Designing a minibinder against Acholeplasma ribosome silencing factor

The target is ribosome silencing factor from Acholeplasma.

Target sequence: MQLLQQTIEILEKINAQDITVYEFLEKSPFYDYFVVATVNERASQSAVGYFNETLKSSIKQVEGKGQTGWLLIDLGDIVVHLFGEKDREFYGFDKRFMELKKKI

Starting binder sequence: MSLREQFNAILYKYRGTLSDDGLEDKAHEFIRKVVDEVFPDASDDEKEEMFEKVKDSVDAEYEELDGNVNSPPIYPFIVVALSKVYNEYKKQQ

Predicted structure:
Amino acid sequence: MQLLQQTIEILEKINAQDITVYEFLEKSPFYDYFVVATVNERASQSAVGYFNETLKSSIKQVEGKGQTGWLLIDLGDIVVHLFGEKDREFYGFDKRFMELKKKI
Amino acid sequence: MSLREQFNAILYKYRGTLSDDGLEDKAHEFIRKVVDEVFPDASDDEKEEMFEKVKDSVDAEYEELDGNVNSPPIYPFIVVALSKVYNEYKKQQ
């Protein structure tokens, strides 16, 4: 739970929008949470630096670029998905994972 | 090594398979490799069934996206489908 709160605080600091948490109702062998947020290009380009500032030891992998409008930051128990606004709508994470949505 | 660490190591081992051209075929290859290792005690018939369930879920995502899914977005769809199949298998054990 502390890692989730720290993740949300970092995303708020970079002005990410529509921060949404999906919780695996049955424990997944892979992850506890997906955290999805909308970012512009500037926030996307700076996001990894902000995660490195406080959560560097938690970062397992970073994938993607602003060019695709999708950035994945793997924190082990949490996977963060940062999308541009149109890319978030296109890939449809919110529709596909609706049943897992956690109230925050 | 915990079970989660073991399973994440399996996913990471094959994650490079999901790059670039021919993404759908590479996704199927990735799914098969991961299913074989995540369920080492499953019979060949059980592994094939689990592979087909994960593959069909991912193929449905491709159909909905008109085949334009890039490698990075497909990975979460695979992991969610695999988690569901794993939990179903575990309940039957």
């Amino acid at each position: 739970m502390q890692l989730l709160q720290q993740t949300i605080e970092i995303l708020e600091k970079i002005n990410a929008q529509d921060i949404t948490v999906y919780e695996f109702l049955e424990k997944s062998p892979f992850y506890d949470y997906f955290v999805v947020a909308t970012v512009n290009e500037r926030a996307s380009q700076s996001a990894v630096g902000y995660f490195n500032e406080t959560l560097k030891s938690s970062i397992k992998q970073v994938e993607g670029k602003g060019q695709t409008g999708w950035l994945l930051i793997d924190l082990g128990d949490i996977v963060v998905h940062l999308f541009g606004e149109k890319d978030r709508e296109f890939y449809g994470f919110d529709k596909r994972f609706m049943e897992l949505k956690k109230k925050i | 090594m915990s079970l989660r660490e073991q399973f994440n190591a399996i996913l990471y081992k094959y994650r490079g398979t999901l790059s670039d051209d021919g993404l759908e075929d590479k996704a199927h290859e990735f799914i098969r490799k991961v299913v074989d290792e995540v369920f080492p005690d499953a019979s060949d018939d059980e592994k094939e069934e689990m592979f087909e369930k994960v593959k069909d879920s991912v193929d449905a995502e491709y159909e909905e996206l008109d085949g334009n899914v890039n490698s990075p977005p497909i990975y979460p769809f695979i992991v969610v489908a695999l988690s569901k199949v794993y939990n179903e298998y575990k309940k039957q054990q």

Every structure and binding outcome here comes from computation, and nothing has been measured.

1. P76T is predicted to be strongly beneficial. In the binder's helix 4, proline rests against target W70, H81 and F93. Threonine keeps those neighbours and also reaches target F34, while binder N8 gains a hydrogen bond to the backbone of target F30. Threonine may fit this aromatic patch better, and restoring a backbone NH may help the helix. This mutant becomes the current lead.

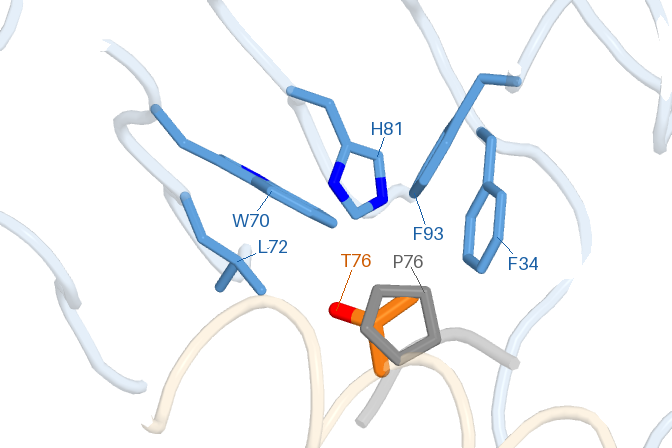
P76T beside target F34, W70, H81 and F93, with the old side chain gray, the new one orange and target residues blue. Each close-up shows one of several predicted models, with close polar atoms joined by dashes; the description keeps to bonds found in a majority of the models.

2. L82F, also in helix 4, is predicted to be deleterious. Both side chains touch target F30, but with phenylalanine, binder N8 loses its hold on that residue and binder F7 leaves target P29. The larger ring may disturb how helix 1 meets this target loop, despite some new contacts elsewhere. L82 stays.

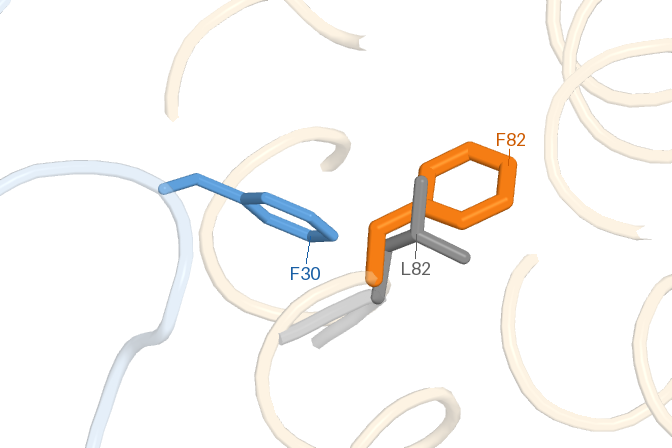
L82F shown with target F30.

3. The S83L mutation is predicted to be strongly deleterious. This helix 4 serine hydrogen bonds to target S28. Leucine lies against target F24, S28 and F30 but cannot make that bond, and binder N8 and L11 both come away from target F30. The lost bond, the extra bulk or both could be responsible. The current lead is unchanged.

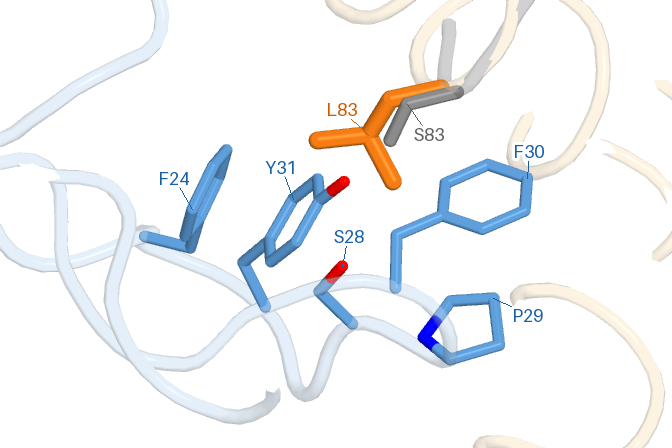
S83L near target F24, S28 and F30.

4. Together, F7K in helix 1 and Y86W in helix 4 are predicted to be deleterious. Phenylalanine covers target P29 and F30, whereas lysine touches only F30. Tryptophan meets target P29 as tyrosine does. Binder R4 also loses a hydrogen bond to the backbone of target S28. A looser grip on the loop is plausible, but this mutant cannot tell us which mutation is at fault, and the pair is dropped.

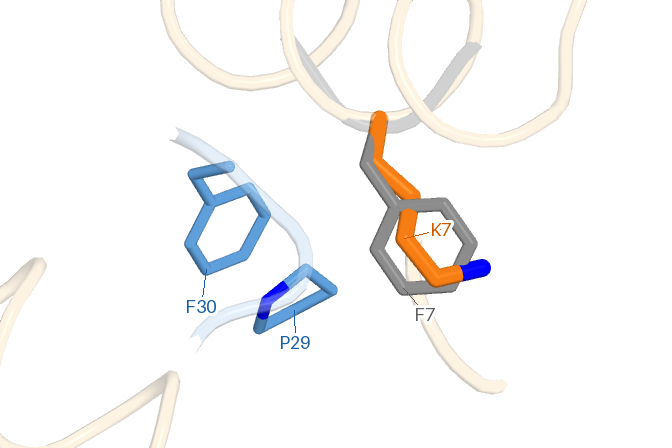
F7K alongside target P29 and F30.

5. Y86M is predicted to be neutral. Methionine preserves the contact with target P29 and extends to F30, while binder R4 gives up a hydrogen bond to the P29 backbone. A flexible nonpolar chain seems to cover the proline about as well as a ring does. The current lead keeps Y86.

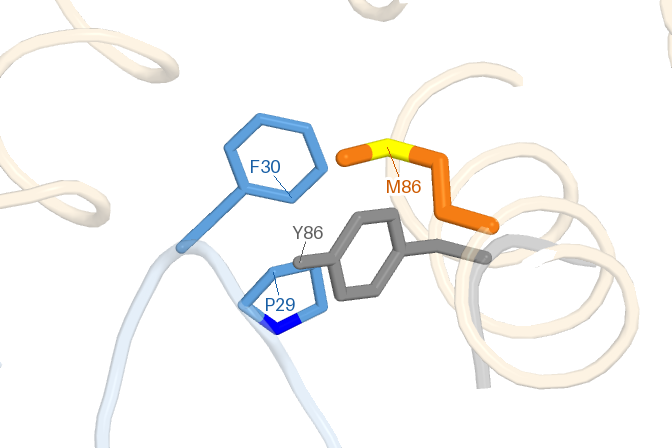
Y86M next to target P29 and F30.

6. In helix 1, R4F is predicted to be strongly deleterious. Arginine forms salt bridges with target D32 and D77 and hydrogen bonds to the target backbone at S28 and P29. Phenylalanine still lies against the loop and both aspartates, but offers neither charge nor a side-chain hydrogen bond donor. Leaving those acids facing a nonpolar ring probably explains the cost, and R4 is retained.

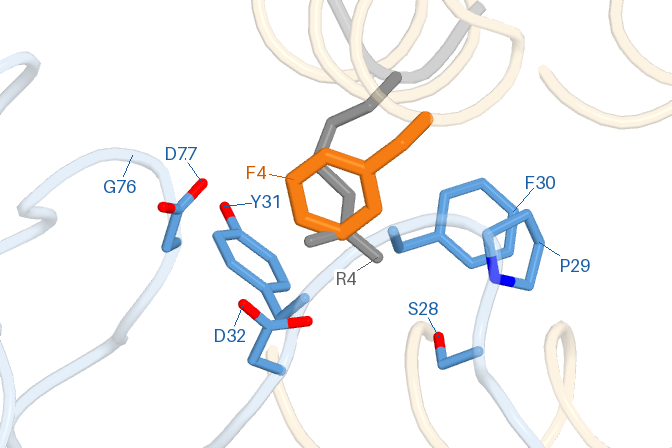
R4F among target S28, P29, F30, Y31, D32 and D77.

7. The helix 1 pair F7A and N8L is predicted to be beneficial. Alanine, though small, still touches target P29 and F30. Leucine gives up asparagine's hydrogen bond to the target F30 backbone but spreads across F30, Y31 and G76, and binder R4 now bonds to that backbone instead. Broader nonpolar packing may help, although neither mutation is tested alone. Both enter the current lead.

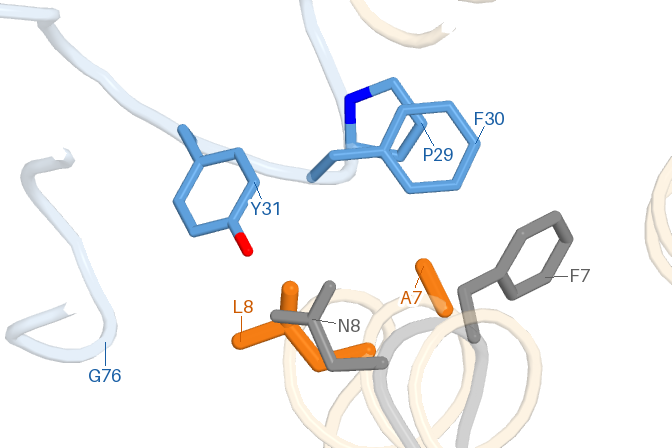
N8L and F7A with target P29, F30, Y31 and G76.

8. Combining A7K, S71V and P72A is predicted to be beneficial. In helix 1, lysine keeps alanine's contact with target F30 but loses P29. At the start of helix 4, valine replaces serine's hydrogen bond to target E63 with packing, and alanine retains proline's target neighbours E63, W70 and L72. Nearby, the backbone of binder N68 gains a hydrogen bond to target Y91, and binder T76 regains target W70. Helix 4 may be seated better, but the credit cannot be divided. All three mutations are carried forward.

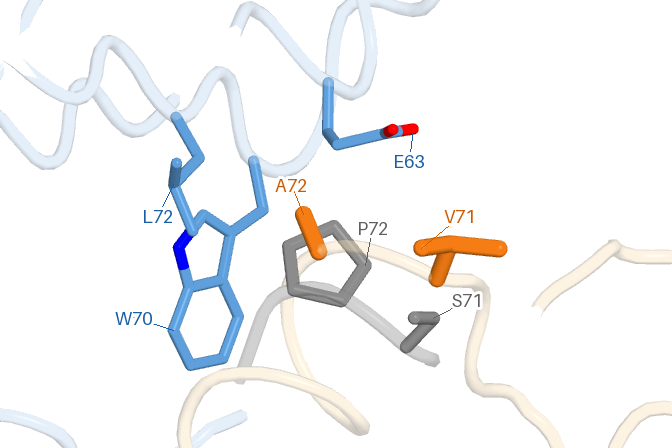
P72A and S71V beside target E63, W70 and L72.

9. On its own, Y86W is predicted to be neutral. Tryptophan keeps tyrosine's contact with target P29 and adds S28, to no clear advantage, so Y86 stays. This hints that F7K is the liability in mutant 4. The background has changed, however, and the current lead itself carries K7, so any cost of that lysine may depend on its neighbours.

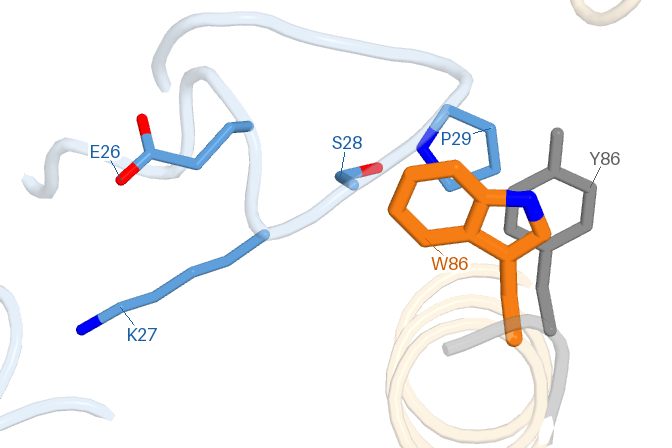
Y86W by target E26, K27, S28 and P29.

10. L82D is predicted to be strongly deleterious. Leucine sits against target F30, whereas the aspartate mutant cannot be placed reliably on the target, leaving no new contacts to interpret. A charge is probably costly in this nonpolar setting, either at the interface or within the binder's own fold. The mutation is discarded.

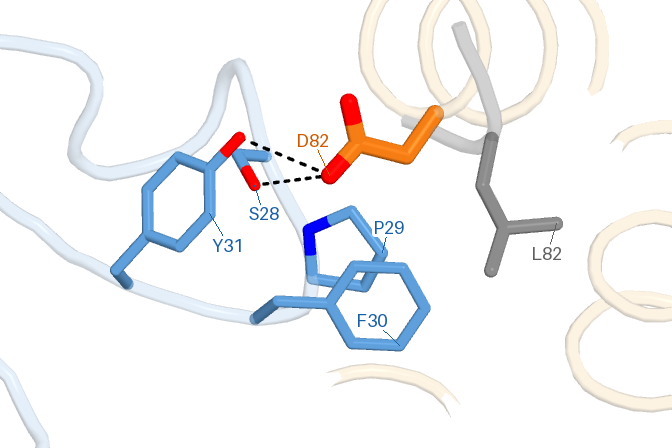
L82D with target S28, P29, F30 and Y31.

11. As a set, L8V, F77V and L82K are predicted to be strongly deleterious. In the current lead, L8 touches target F30 and Y31, F77 in helix 4 touches target W70 and R96, and L82 touches target F30. The mutant has no dependable binding geometry. A charge at position 82 is again suspect, but the shorter valines could also contribute. None of the three is kept.

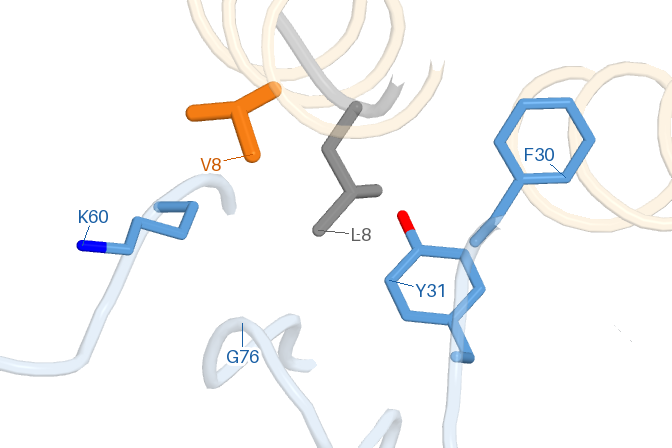
L8V laid onto the earlier design's pose, near target F30, Y31, K60 and G76.

12. Y14H is predicted to be neutral. Neither tyrosine nor histidine makes a consistent contact with the target from this helix 1 position, which probably explains why the swap matters so little. The current lead stays as it is.

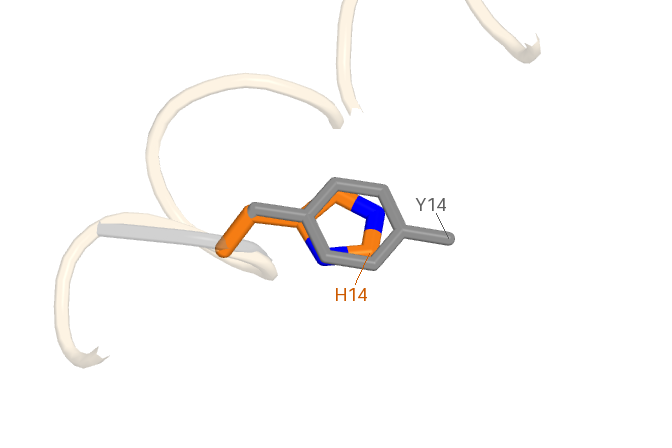
Y14H, with no target residue close enough to draw.

13. In the binder loop before helix 4, N68H is predicted to be neutral. The hydrogen bond to target Y91 comes from the binder's backbone and survives the change of side chain. Histidine adds a contact with target F90 that apparently brings little, so N68 remains.

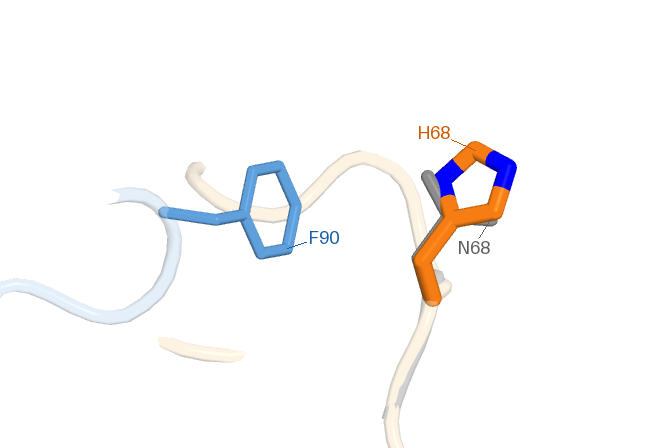
N68H next to target F90.

14. The combination of K7R, N70H and F77V is predicted to be strongly deleterious. Arginine keeps target F30 and adds packing and a backbone hydrogen bond at target P29. In the binder loop, histidine trades asparagine's hydrogen bond to target Q67 for one to Y91, and rests on target W70 and Y91. Valine keeps target R96 but loses W70, and binder N68 no longer bonds to target Y91. The altered loop bonding or the smaller residue at 77 could be to blame, but neither is isolated. The set is rejected.

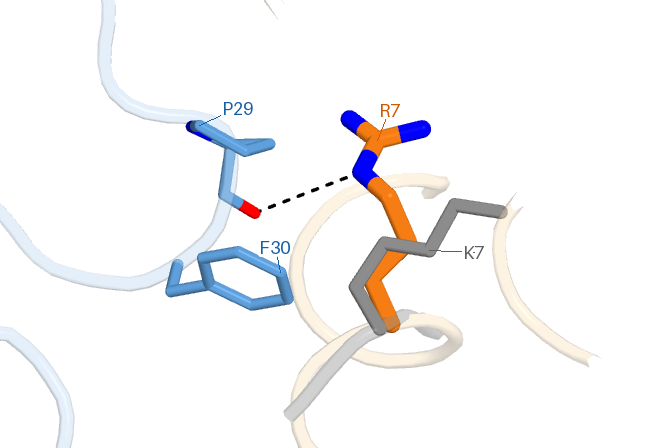
K7R beside target P29 and F30.

15. F77W is predicted to be neutral. Phenylalanine leans on target W70 and R96, while tryptophan only grazes those residues and Y91. The bond from binder N68 to target Y91 disappears here too, suggesting that its loss alone does not account for mutant 14. The contacts do not explain why this looser packing is tolerated. F77 is kept.

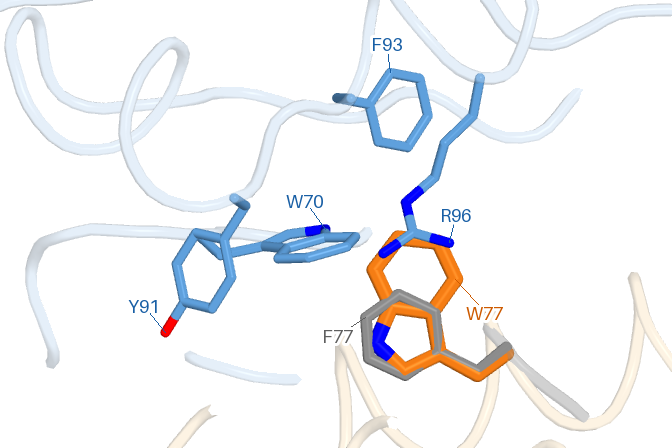
F77W near target W70, Y91, F93 and R96.

16. Y12F, in helix 1, is predicted to be strongly deleterious. Tyrosine lies against target K60 and D74 and hydrogen bonds to D74. Phenylalanine preserves the packing and adds target Q61, but lacks the hydroxyl for that bond. Binder L8 and Y75 also lose interactions with target Y31. The hydroxyl probably both satisfies the aspartate and helps position this part of the interface. The current lead keeps Y12.

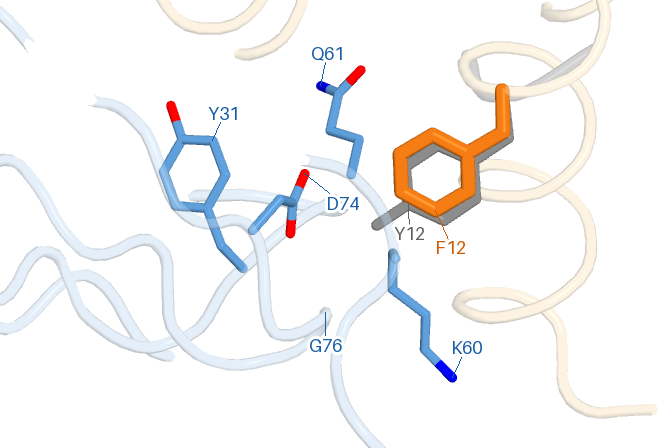
Y12F among target Y31, K60, Q61 and D74.

17. Early in helix 4, P73M is predicted to be deleterious. Methionine touches target W70 and Y91 just as proline does, but the adjacent binder A72 loses contact with W70. The longer chain may crowd this end of the helix away from the tryptophan, outweighing contacts gained elsewhere. It is not adopted.

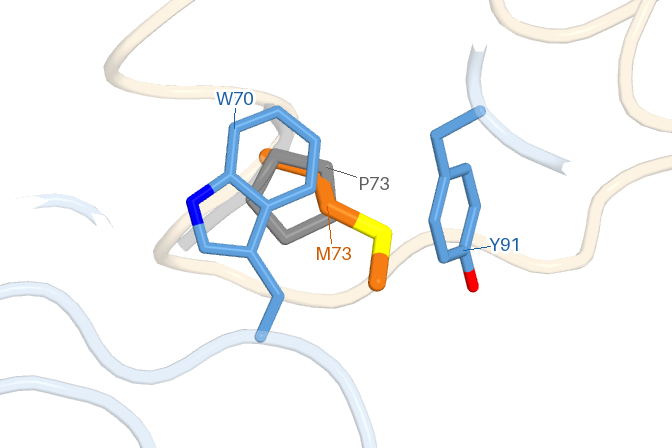
P73M with target W70 and Y91.

18. At the same position, P73G is predicted to be beneficial. Glycine gives up proline's packing against target W70 and Y91 and only brushes W70. In exchange, binder V69 reaches target Y91 and binder N70 hydrogen bonds to the backbone of target W70. Removing the side chain may let the preceding loop settle closer, which would also fit the methionine result. This mutant becomes the current lead.

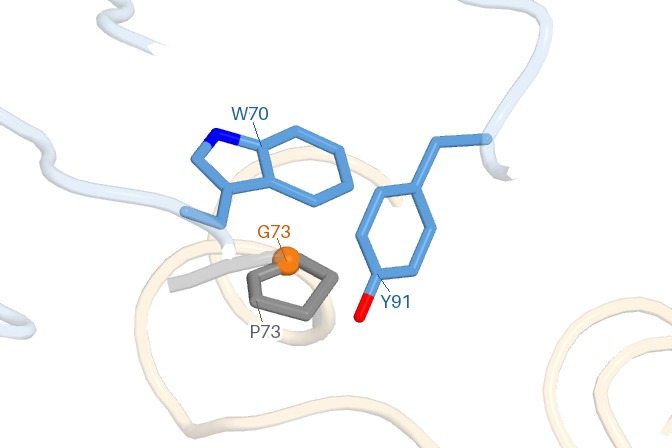
P73G with target W70 and Y91.

The best design overall is mutant 18, which carries F7K, N8L, S71V, P72A, P73G and P76T. It is predicted to be a large improvement on the starting binder, and its interface is modelled with confidence.

Final binder sequence: MSLREQKLAILYKYRGTLSDDGLEDKAHEFIRKVVDEVFPDASDDEKEEMFEKVKDSVDAEYEELDGNVNVAGIYTFIVVALSKVYNEYKKQQ

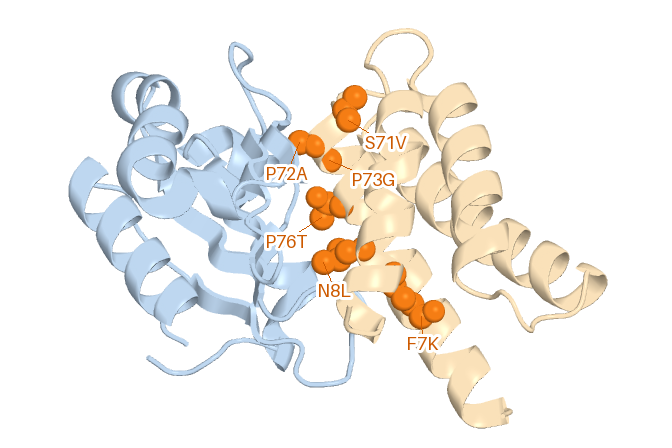
The final complex, with the target pale blue, the binder pale orange and side chains that differ from the start as orange spheres.

The predictions favor a binder that surrounds the target's P29, F30 and Y31 loop with nonpolar surface, supplied here by binder L8, L11, V79, L82 and Y86. Leucine is preferred at 82 over phenylalanine and especially over aspartate. Beside this patch, target acids appear to need specific partners: arginine at binder position 4 for target D32, and tyrosine at 12 for target D74. Serine is favored over leucine at binder position 83, although its hydrogen bond is not seen in the final model. Binder R15 and E61 form salt bridges with target E63 and R96 respectively, but are untested.

Around target W70, the predictions favor small residues on helix 4, with threonine at 76 and glycine at 73 each supported by a single mutation. Binder V71 and A72, like K7 and L8, are supported only in combinations. Either phenylalanine or tryptophan serves at 77, while valine appears there only in strongly deleterious sets. Binder positions 14, 68 and 86 tolerate the individual swaps tried. The changes to avoid, as modelled, are a charge at 82, extra bulk at 73, 82 or 83, and removal of the polar groups at 4 and 12, even when the replacement still touches the target.